The target is a YciI family protein from Actinomycetes: MKYLLLIYGNPLNWEHPLFLRDPRFLALPEEERETLTARATALHEEITESGELLEGRALGDPAHARTVRVRDGITATTDGPFVEAKEQLAGYLLVDCDRPERAAEIAAGIPDARFAAVEVRPVEVRPVEVPPVADRPPSPAVAEDGGERRERLRPGPGAAPRARPRRSPP

The starting binder is a nanobody: EVQLVESGGGLVQPGGSLRLSCAASGYTSSIFAMGWYRQAPGKGREFVAAINNDGNTLYADSVKGRFTISRDNSKNTVYLQMNSLRAEDTAVYYCAAAVLRVSAVLYWGQGTQVTVSS

Modelled complex:
């Protein structure tokens, strides 16, 4: 099952492209910073090799974000992110894990979980309405760039003799 | 995993030029920035230059105007053009690749020696 790991951070850290600049991380002894970095790198290698990591991206500075609303056919665009918060979405990982506990375990190993937060969000899979059969799109077989697998729900056998209330979906 | 292979270091006279290269391989699709650090004997590691996936660059004040970071069209190789070299530029230069902006996940090359002396 796919999970989106939403990594939050302090906007003051966006100035440097290569470092975690959280003041609490920077205040750690050098040995602790090295340990945390090595563990994060080892985690990234583990989930890359296992095929659990499908995609990851860093997002740009929220000061460069724009928020768009449409009300009564009128588009309004304002500068900045939609949510006014101290911590803003800084990036994400998309992972494919056998169990939700594994997704949470991966999130706990991301250093941002100590200084801000990592939100684990399941990616919803909707049942596919089947058109008249001509062709079926191939599933993407993607390791690192991400992919979405369509999953058909097995219909339970509709028991015609069931005494269930007739909330039958059409 | 990400692997970084550096080249281009060497011995050069003051005022000379060198061009460093760093090629990334392996799981490169999550790299959002690459750059260079240096470490002189007896000193800590110092940021030199970085370039992100959008092509935005950042330089340490000590190298602005003398060093230029760039990358090829594949985005897997970065270059550091070092002009007007000075004795204080003598260091081991390390390539770095950042995988997550805020998670401190960095991959490092093995380093290449740059020596600026008469």

The site includes a target loop running from H16 to R21, a helix bearing A40, T41, H44, E45 and T48, strand residues such as A58 and L93, and a patch around P111 and F115. Numbering is sequential along each chain, with no antibody scheme, and every change is to the binder. All structures and binding effects here are inferred by computation, not measured.

## Round 1

The starting design has no reliable pose, so its contacts are unknown. Do S30R in CDR1 and R101P, V102F and S103Y in CDR3 make a better binder?

Prediction: No, a poorer one. It also lacks a reliable pose, so contacts cannot explain the result.

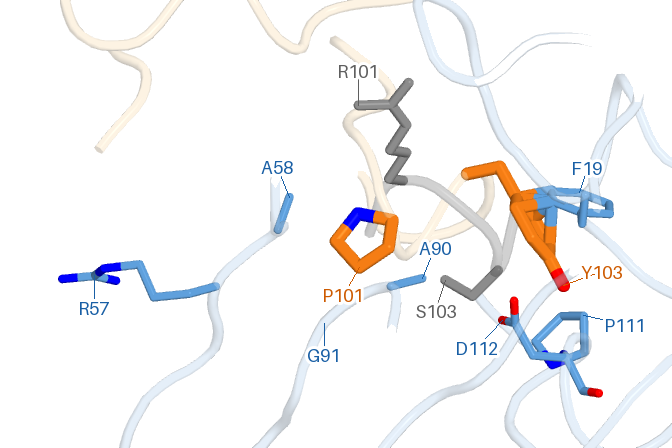
R101P and S103Y, with old side chains gray, new ones orange, and target residues including F19, A58 and P111 blue. Each close-up shows one of several predicted models, with close polar atoms joined by dashes; the text counts only contacts that most of the models share.

## Round 2

Again from the start, do S30T and G35L in CDR1, with L100I and S103Y in CDR3, bring gain, loss or no change?

Prediction: Loss. There is still no dependable pose to interpret, and the start remains the current lead.

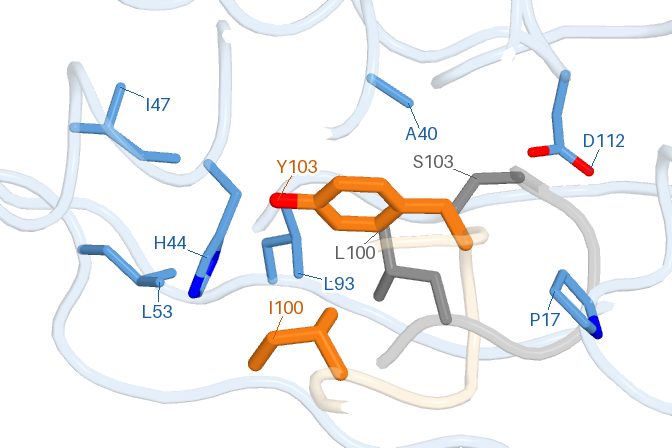
S103Y and L100I, with target H44, L93 and D112.

## Round 3

Suppose we can afford only variants that improve binding. Does one with N56R and T57I in CDR2 and V102G and S103I in CDR3 qualify?

Prediction: It qualifies; modelled binding rises, and this becomes the current lead. A pose emerges, with I103 against target L20, F25, L36, T37 and P111, and a backbone-to-backbone hydrogen bond from G102 to target L20. Neither CDR2 residue makes steady contact. A flexible glycine may let isoleucine reach this mostly hydrophobic patch, though no change is tested alone.

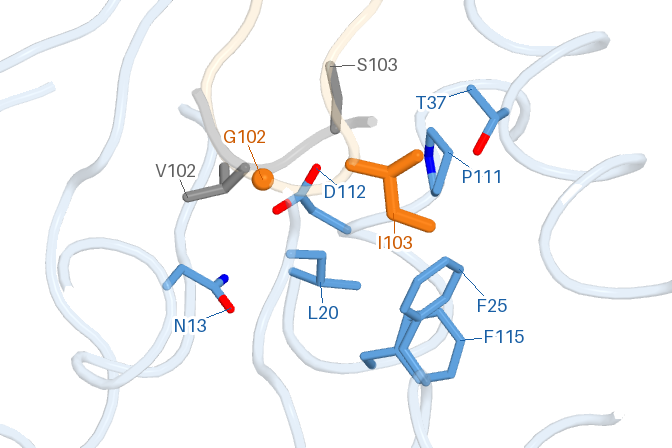
S103I and V102G, with target L20, F25 and P111.

## Round 4

In CDR1, S30 grazes target G56 and R57, and M34 grazes L18. In CDR3, L106 rests on target F19 and hydrogen-bonds through its backbone to T41. Is the S30V, M34L, L106Q version better?

Prediction: No, it is poorer. The pose becomes uncertain, possibly because polar glutamine suits target F19 less well than leucine does.

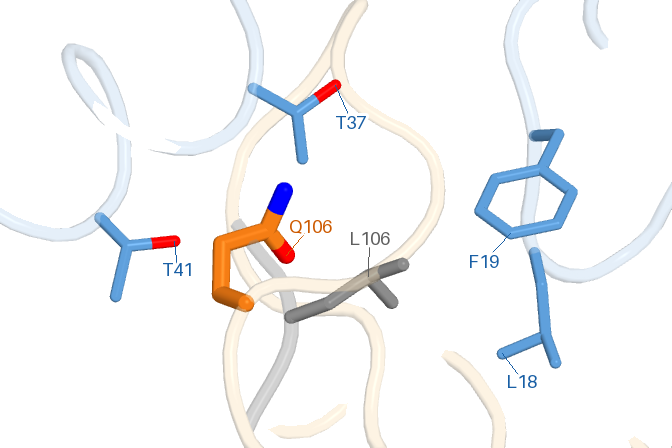
L106Q laid onto the earlier pose, with target F19 and T41.

## Round 5

S30 still only brushes the target, CDR2's L58 lies against target H16 and P17, and CDR3's V105 meets target A40, T41 and H44. Gain, loss or no change from S30R, L58D and V105A?

Prediction: Gain, and all three carry forward. R30 hydrogen-bonds to target H44 and T48 and leans on L53. D58 keeps leucine's neighbours and adds a hydrogen bond to target H16, while A105 retains target A40 and T41. Framework F47 picks up target L18, and I103 leaves target L20 and T37. The new hydrogen bonds plausibly help, although S30R also belongs to the losing set in round 1.

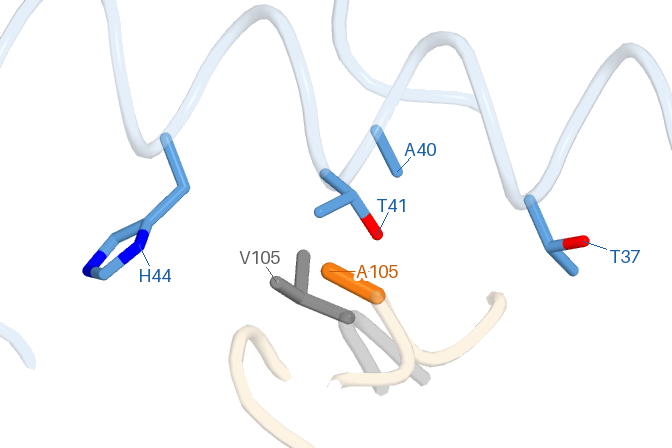
V105A, with target A40, T41 and H44.

## Round 6

CDR2's I51 skims target P17, while R101 lies against target A58 and A90 and hydrogen-bonds to the L59 backbone. Does I51E with R101F earn a place in our budget?

Prediction: It does not; expected binding falls sharply. No clear pose remains. Phenylalanine cannot supply arginine's side-chain hydrogen bond, and glutamate may disturb the nanobody's own packing.

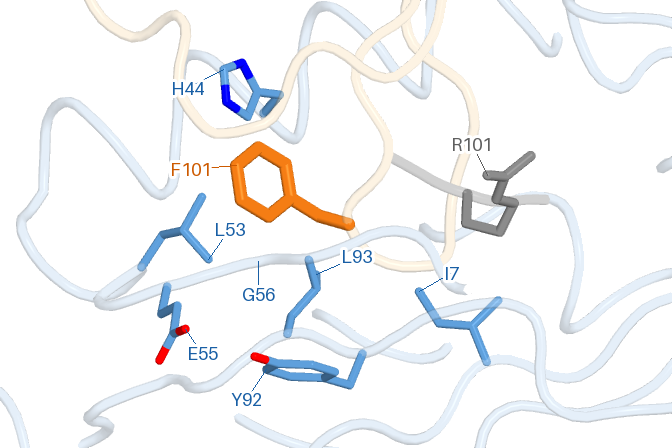
R101F laid onto the earlier pose, with target H44, L53 and L93.

## Round 7

D58 hydrogen-bonds to target H16. CDR1's S29 lightly touches target R57, as I103 does target A40 and P111. Do S29D, D58H and I103Y improve on the current lead?

Prediction: No, the binder is far poorer. Its placement is unresolved; tyrosine may be too bulky at 103, or histidine a poor substitute for aspartate.

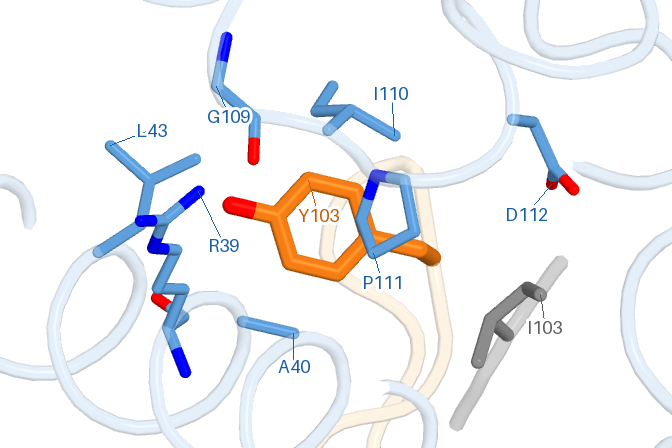
I103Y laid onto the earlier pose, with target A40, I110 and P111.

## Round 8

R30 hydrogen-bonds to target H44 and T48, R101 to target L59, and the L106 backbone to target T41; I51 makes little contact. Gain, loss or no change from R30K, I51M, R101S and L106D?

Prediction: A large loss. No pose can be trusted, perhaps because the shorter replacements cannot reproduce the arginines' reach and bonding.

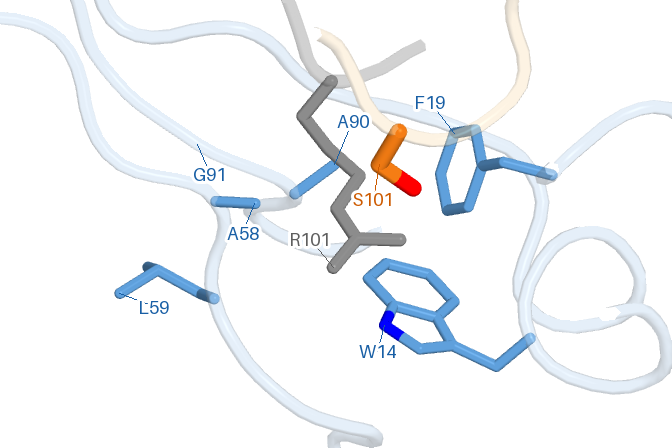
R101S laid onto the earlier pose, with target A58, L59 and A90.

## Round 9

CDR1's A33 sits against target P17 and L18. R30 bonds to the target helix, as does CDR3's Y107, at target H44 and E45. Is a variant with R30I, A33P and Y107R worth funding?

Prediction: It is not; computed binding drops steeply. The pose is no longer defined. Replacing two partners of the helix is a likely cost, and proline may strain CDR1.

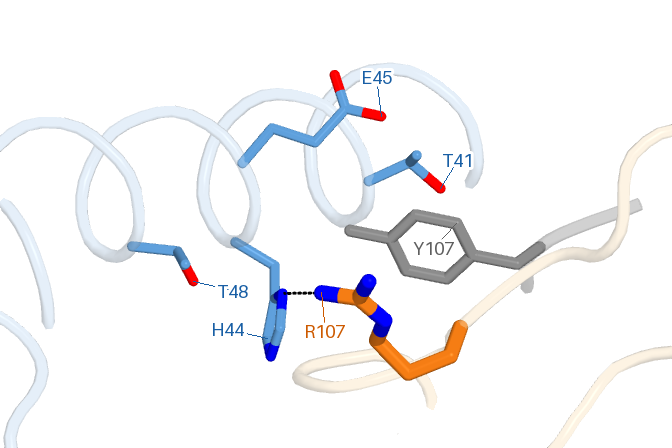
Y107R, with target T41, H44, E45 and T48.

## Round 10

In CDR2, D54 brushes target G60 and D61, while R56 forms a salt bridge with target D61 and a hydrogen bond to the W14 backbone. Do D54G and R56N make a better binder?

Prediction: Yes, and it becomes the current lead. G54 has no steady contact, and N56 only skims target W14 and P17. Elsewhere, however, D58 gains a salt bridge with target R21, and I103 a backbone hydrogen bond to target D112. Removing an acid near target D61 may ease repulsion and let the interface settle, but the two changes cannot be separated.

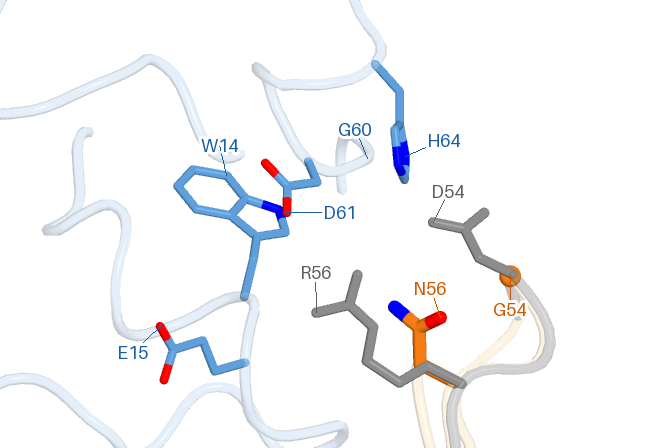
R56N and D54G, with target W14, G60 and D61.

## Round 11

R30 hydrogen-bonds to target H44 and T48, and Y107 to target H44 and E45. Gain, loss or no change from R30L and Y107F?

Prediction: A large loss. L30 meets target G56 instead, F107 stays against target H44 and E45 without hydrogen bonds, and Y27 leaves target T48. New bonds from N56 and D58 to target W14 and H16 do not compensate, which suggests that the helix needs polar partners.

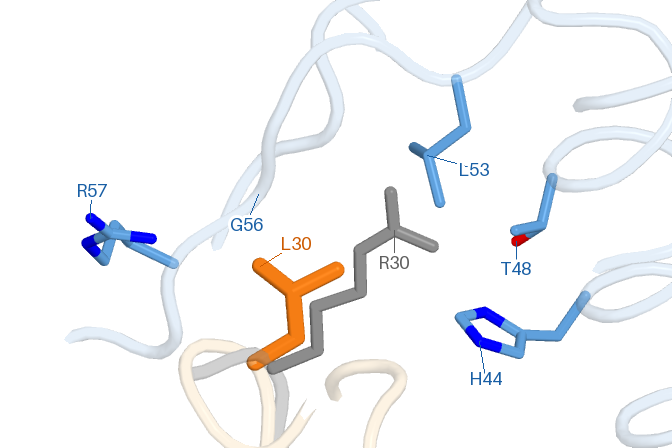
R30L, with target H44, T48 and G56.

## Round 12

In CDR3, V99 touches target H44, L100 touches target H44 and L93, and I103 nestles against target F25, P111 and F115. Do V99S, L100F and I103H qualify for the budget?

Prediction: They do not; modelled binding is far weaker. Without a settled pose, we can only suspect that these surfaces prefer aliphatic side chains to polar or aromatic ones.

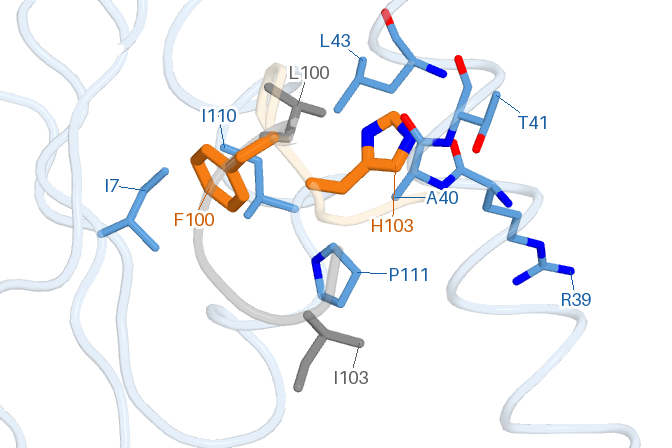
I103H and L100F laid onto the earlier pose, with target A40, I110 and P111.

## Round 13

A33 now just grazes target P17 and L18, while L100 and Y107 both meet target H44. Is the A33I, L100W, Y107I version better than the current lead?

Prediction: No, it is much poorer. It has no convincing pose. Added bulk at 33 and 100 may crowd the interface, and isoleucine lacks tyrosine's hydroxyl.

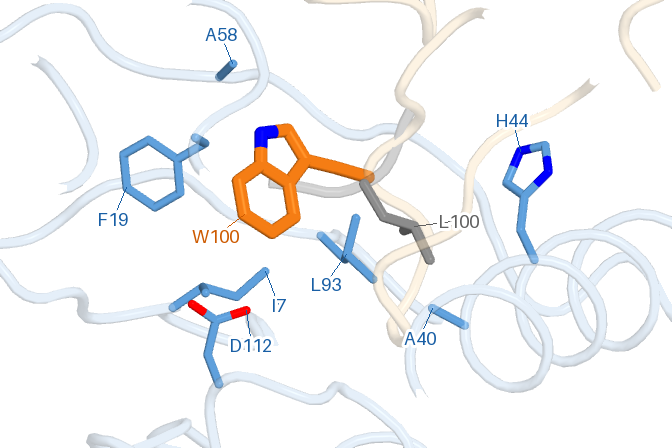
L100W laid onto the earlier pose, with target F19, H44 and L93.

## Round 14

S29 brushes target R57, A105 fits against target A40 and T41, and Y107 spans target T41, H44 and E45. Gain, loss or no change from S29T, A105L and Y107S?

Prediction: A large loss. The pose shifts: T29 meets target E55, L105 reaches target H44, L53 and L93, and S107 hydrogen-bonds to target H44, which R30 loses. A larger residue at 105 and a smaller one at 107 probably reseat the binder unfavorably on the helix.

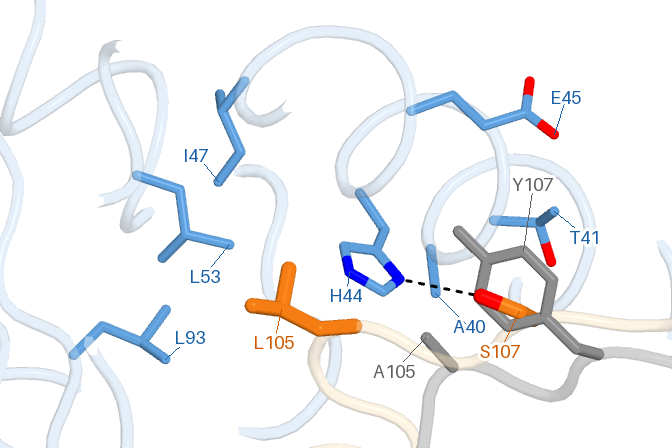
A105L and Y107S, with target T41, H44 and L93.

## Round 15

CDR1's F32 contacts target L18, F19 and A58, and G102 skims target I7, L18, F19 and D112. I103 occupies the target's P111 patch, and Y107 its H44 helix. Would we fund F32I, G102Y, I103V and Y107W together?

Prediction: No; expected binding falls a long way. The pose is indeterminate, so contacts offer no explanation, though tyrosine may not fit where glycine does.

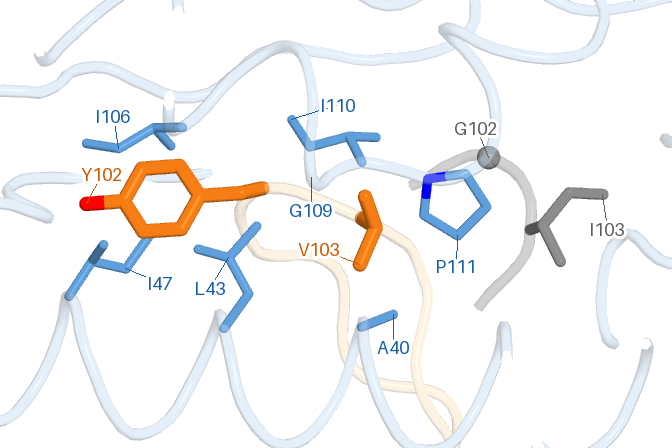
I103V and G102Y laid onto the earlier pose, with target A40, L43 and P111.

## Round 16

F32 bridges the target's L18 loop and A58, while I103 meets target F25, P111 and F115. Do F32V and I103T give a better binder?

Prediction: No, a far poorer one. The binder moves, V32 keeps only target A58, and T103 lands on target H44. F47 trades target H16 and L18 for R21. The smaller side chains likely fill the two hydrophobic patches too poorly to hold the pose.

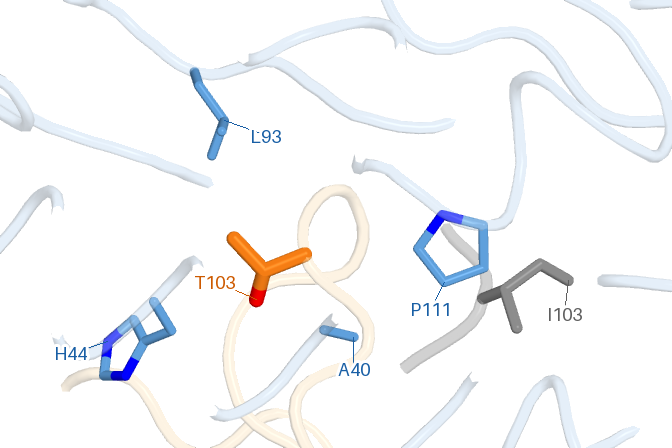
I103T, with the old binder laid onto the new pose beside target A40, H44, L93 and P111.

## Round 17

F32 lies against target L18, F19 and A58, and CDR3's A98 only brushes that leucine. Gain, loss or no change from F32E and A98D?

Prediction: A large loss. In a shifted pose, E32 and D98 hydrogen-bond to the backbones of target A58 and F19 respectively, while R30 no longer rests on target H44 and L53. Those bonds probably cannot repay the cost of placing two acids against a hydrophobic surface.

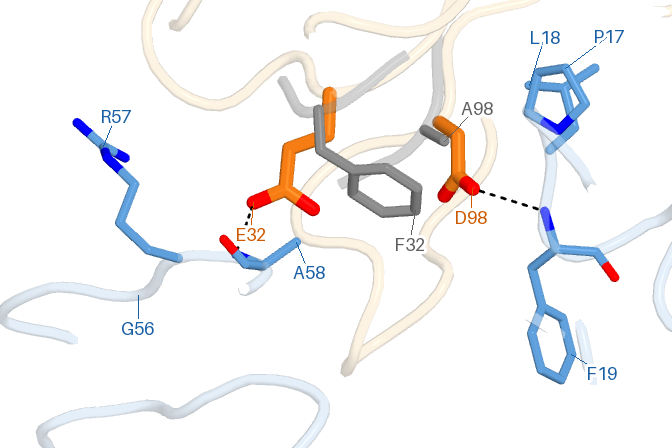
F32E and A98D, with target L18, F19 and A58.

## What does this target want?

The best design comes from round 10 and is predicted to bind far better than the start, in a well-defined pose. It carries S30R, D54G, T57I, L58D, V102G, S103I and V105A, with position 56 back to asparagine.

Its sequence is: EVQLVESGGGLVQPGGSLRLSCAASGYTSRIFAMGWYRQAPGKGREFVAAINNGGNIDYADSVKGRFTISRDNSKNTVYLQMNSLRAEDTAVYYCAAAVLRGIAALYWGQGTQVTVSS

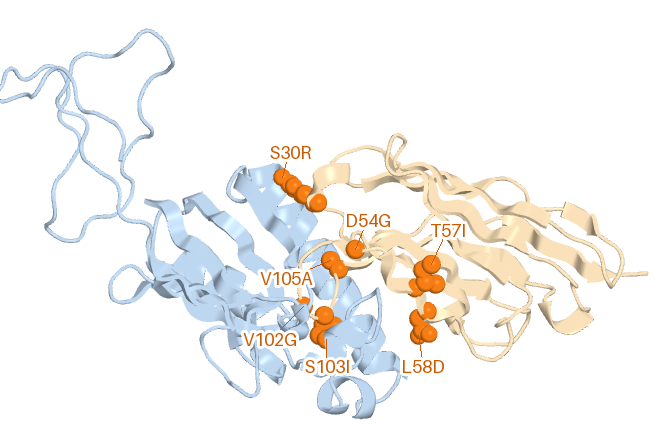
The whole final complex, target pale blue and binder pale orange, with side chains that differ from the start as orange spheres.

Because changes always come in groups, each positional preference is an inference. The predictions favor hydrogen-bonding side chains, R30 and Y107, facing target H44, E45 and T48. They favor fitted hydrophobic ones elsewhere: aromatic F32 on target L18 and F19, L100 on target L93, and I103 on target F25, P111 and F115. They also favor a long donor, R101, reaching the backbone of target L59 and A90, an acid at 58 beside target R21, and small residues at 102 and 105.

They argue against stripping polar groups from the helix's partners, adding bulk to CDR3, and putting smaller or more polar residues at 32 and 103. New contacts are not expected to help when they displace these anchors.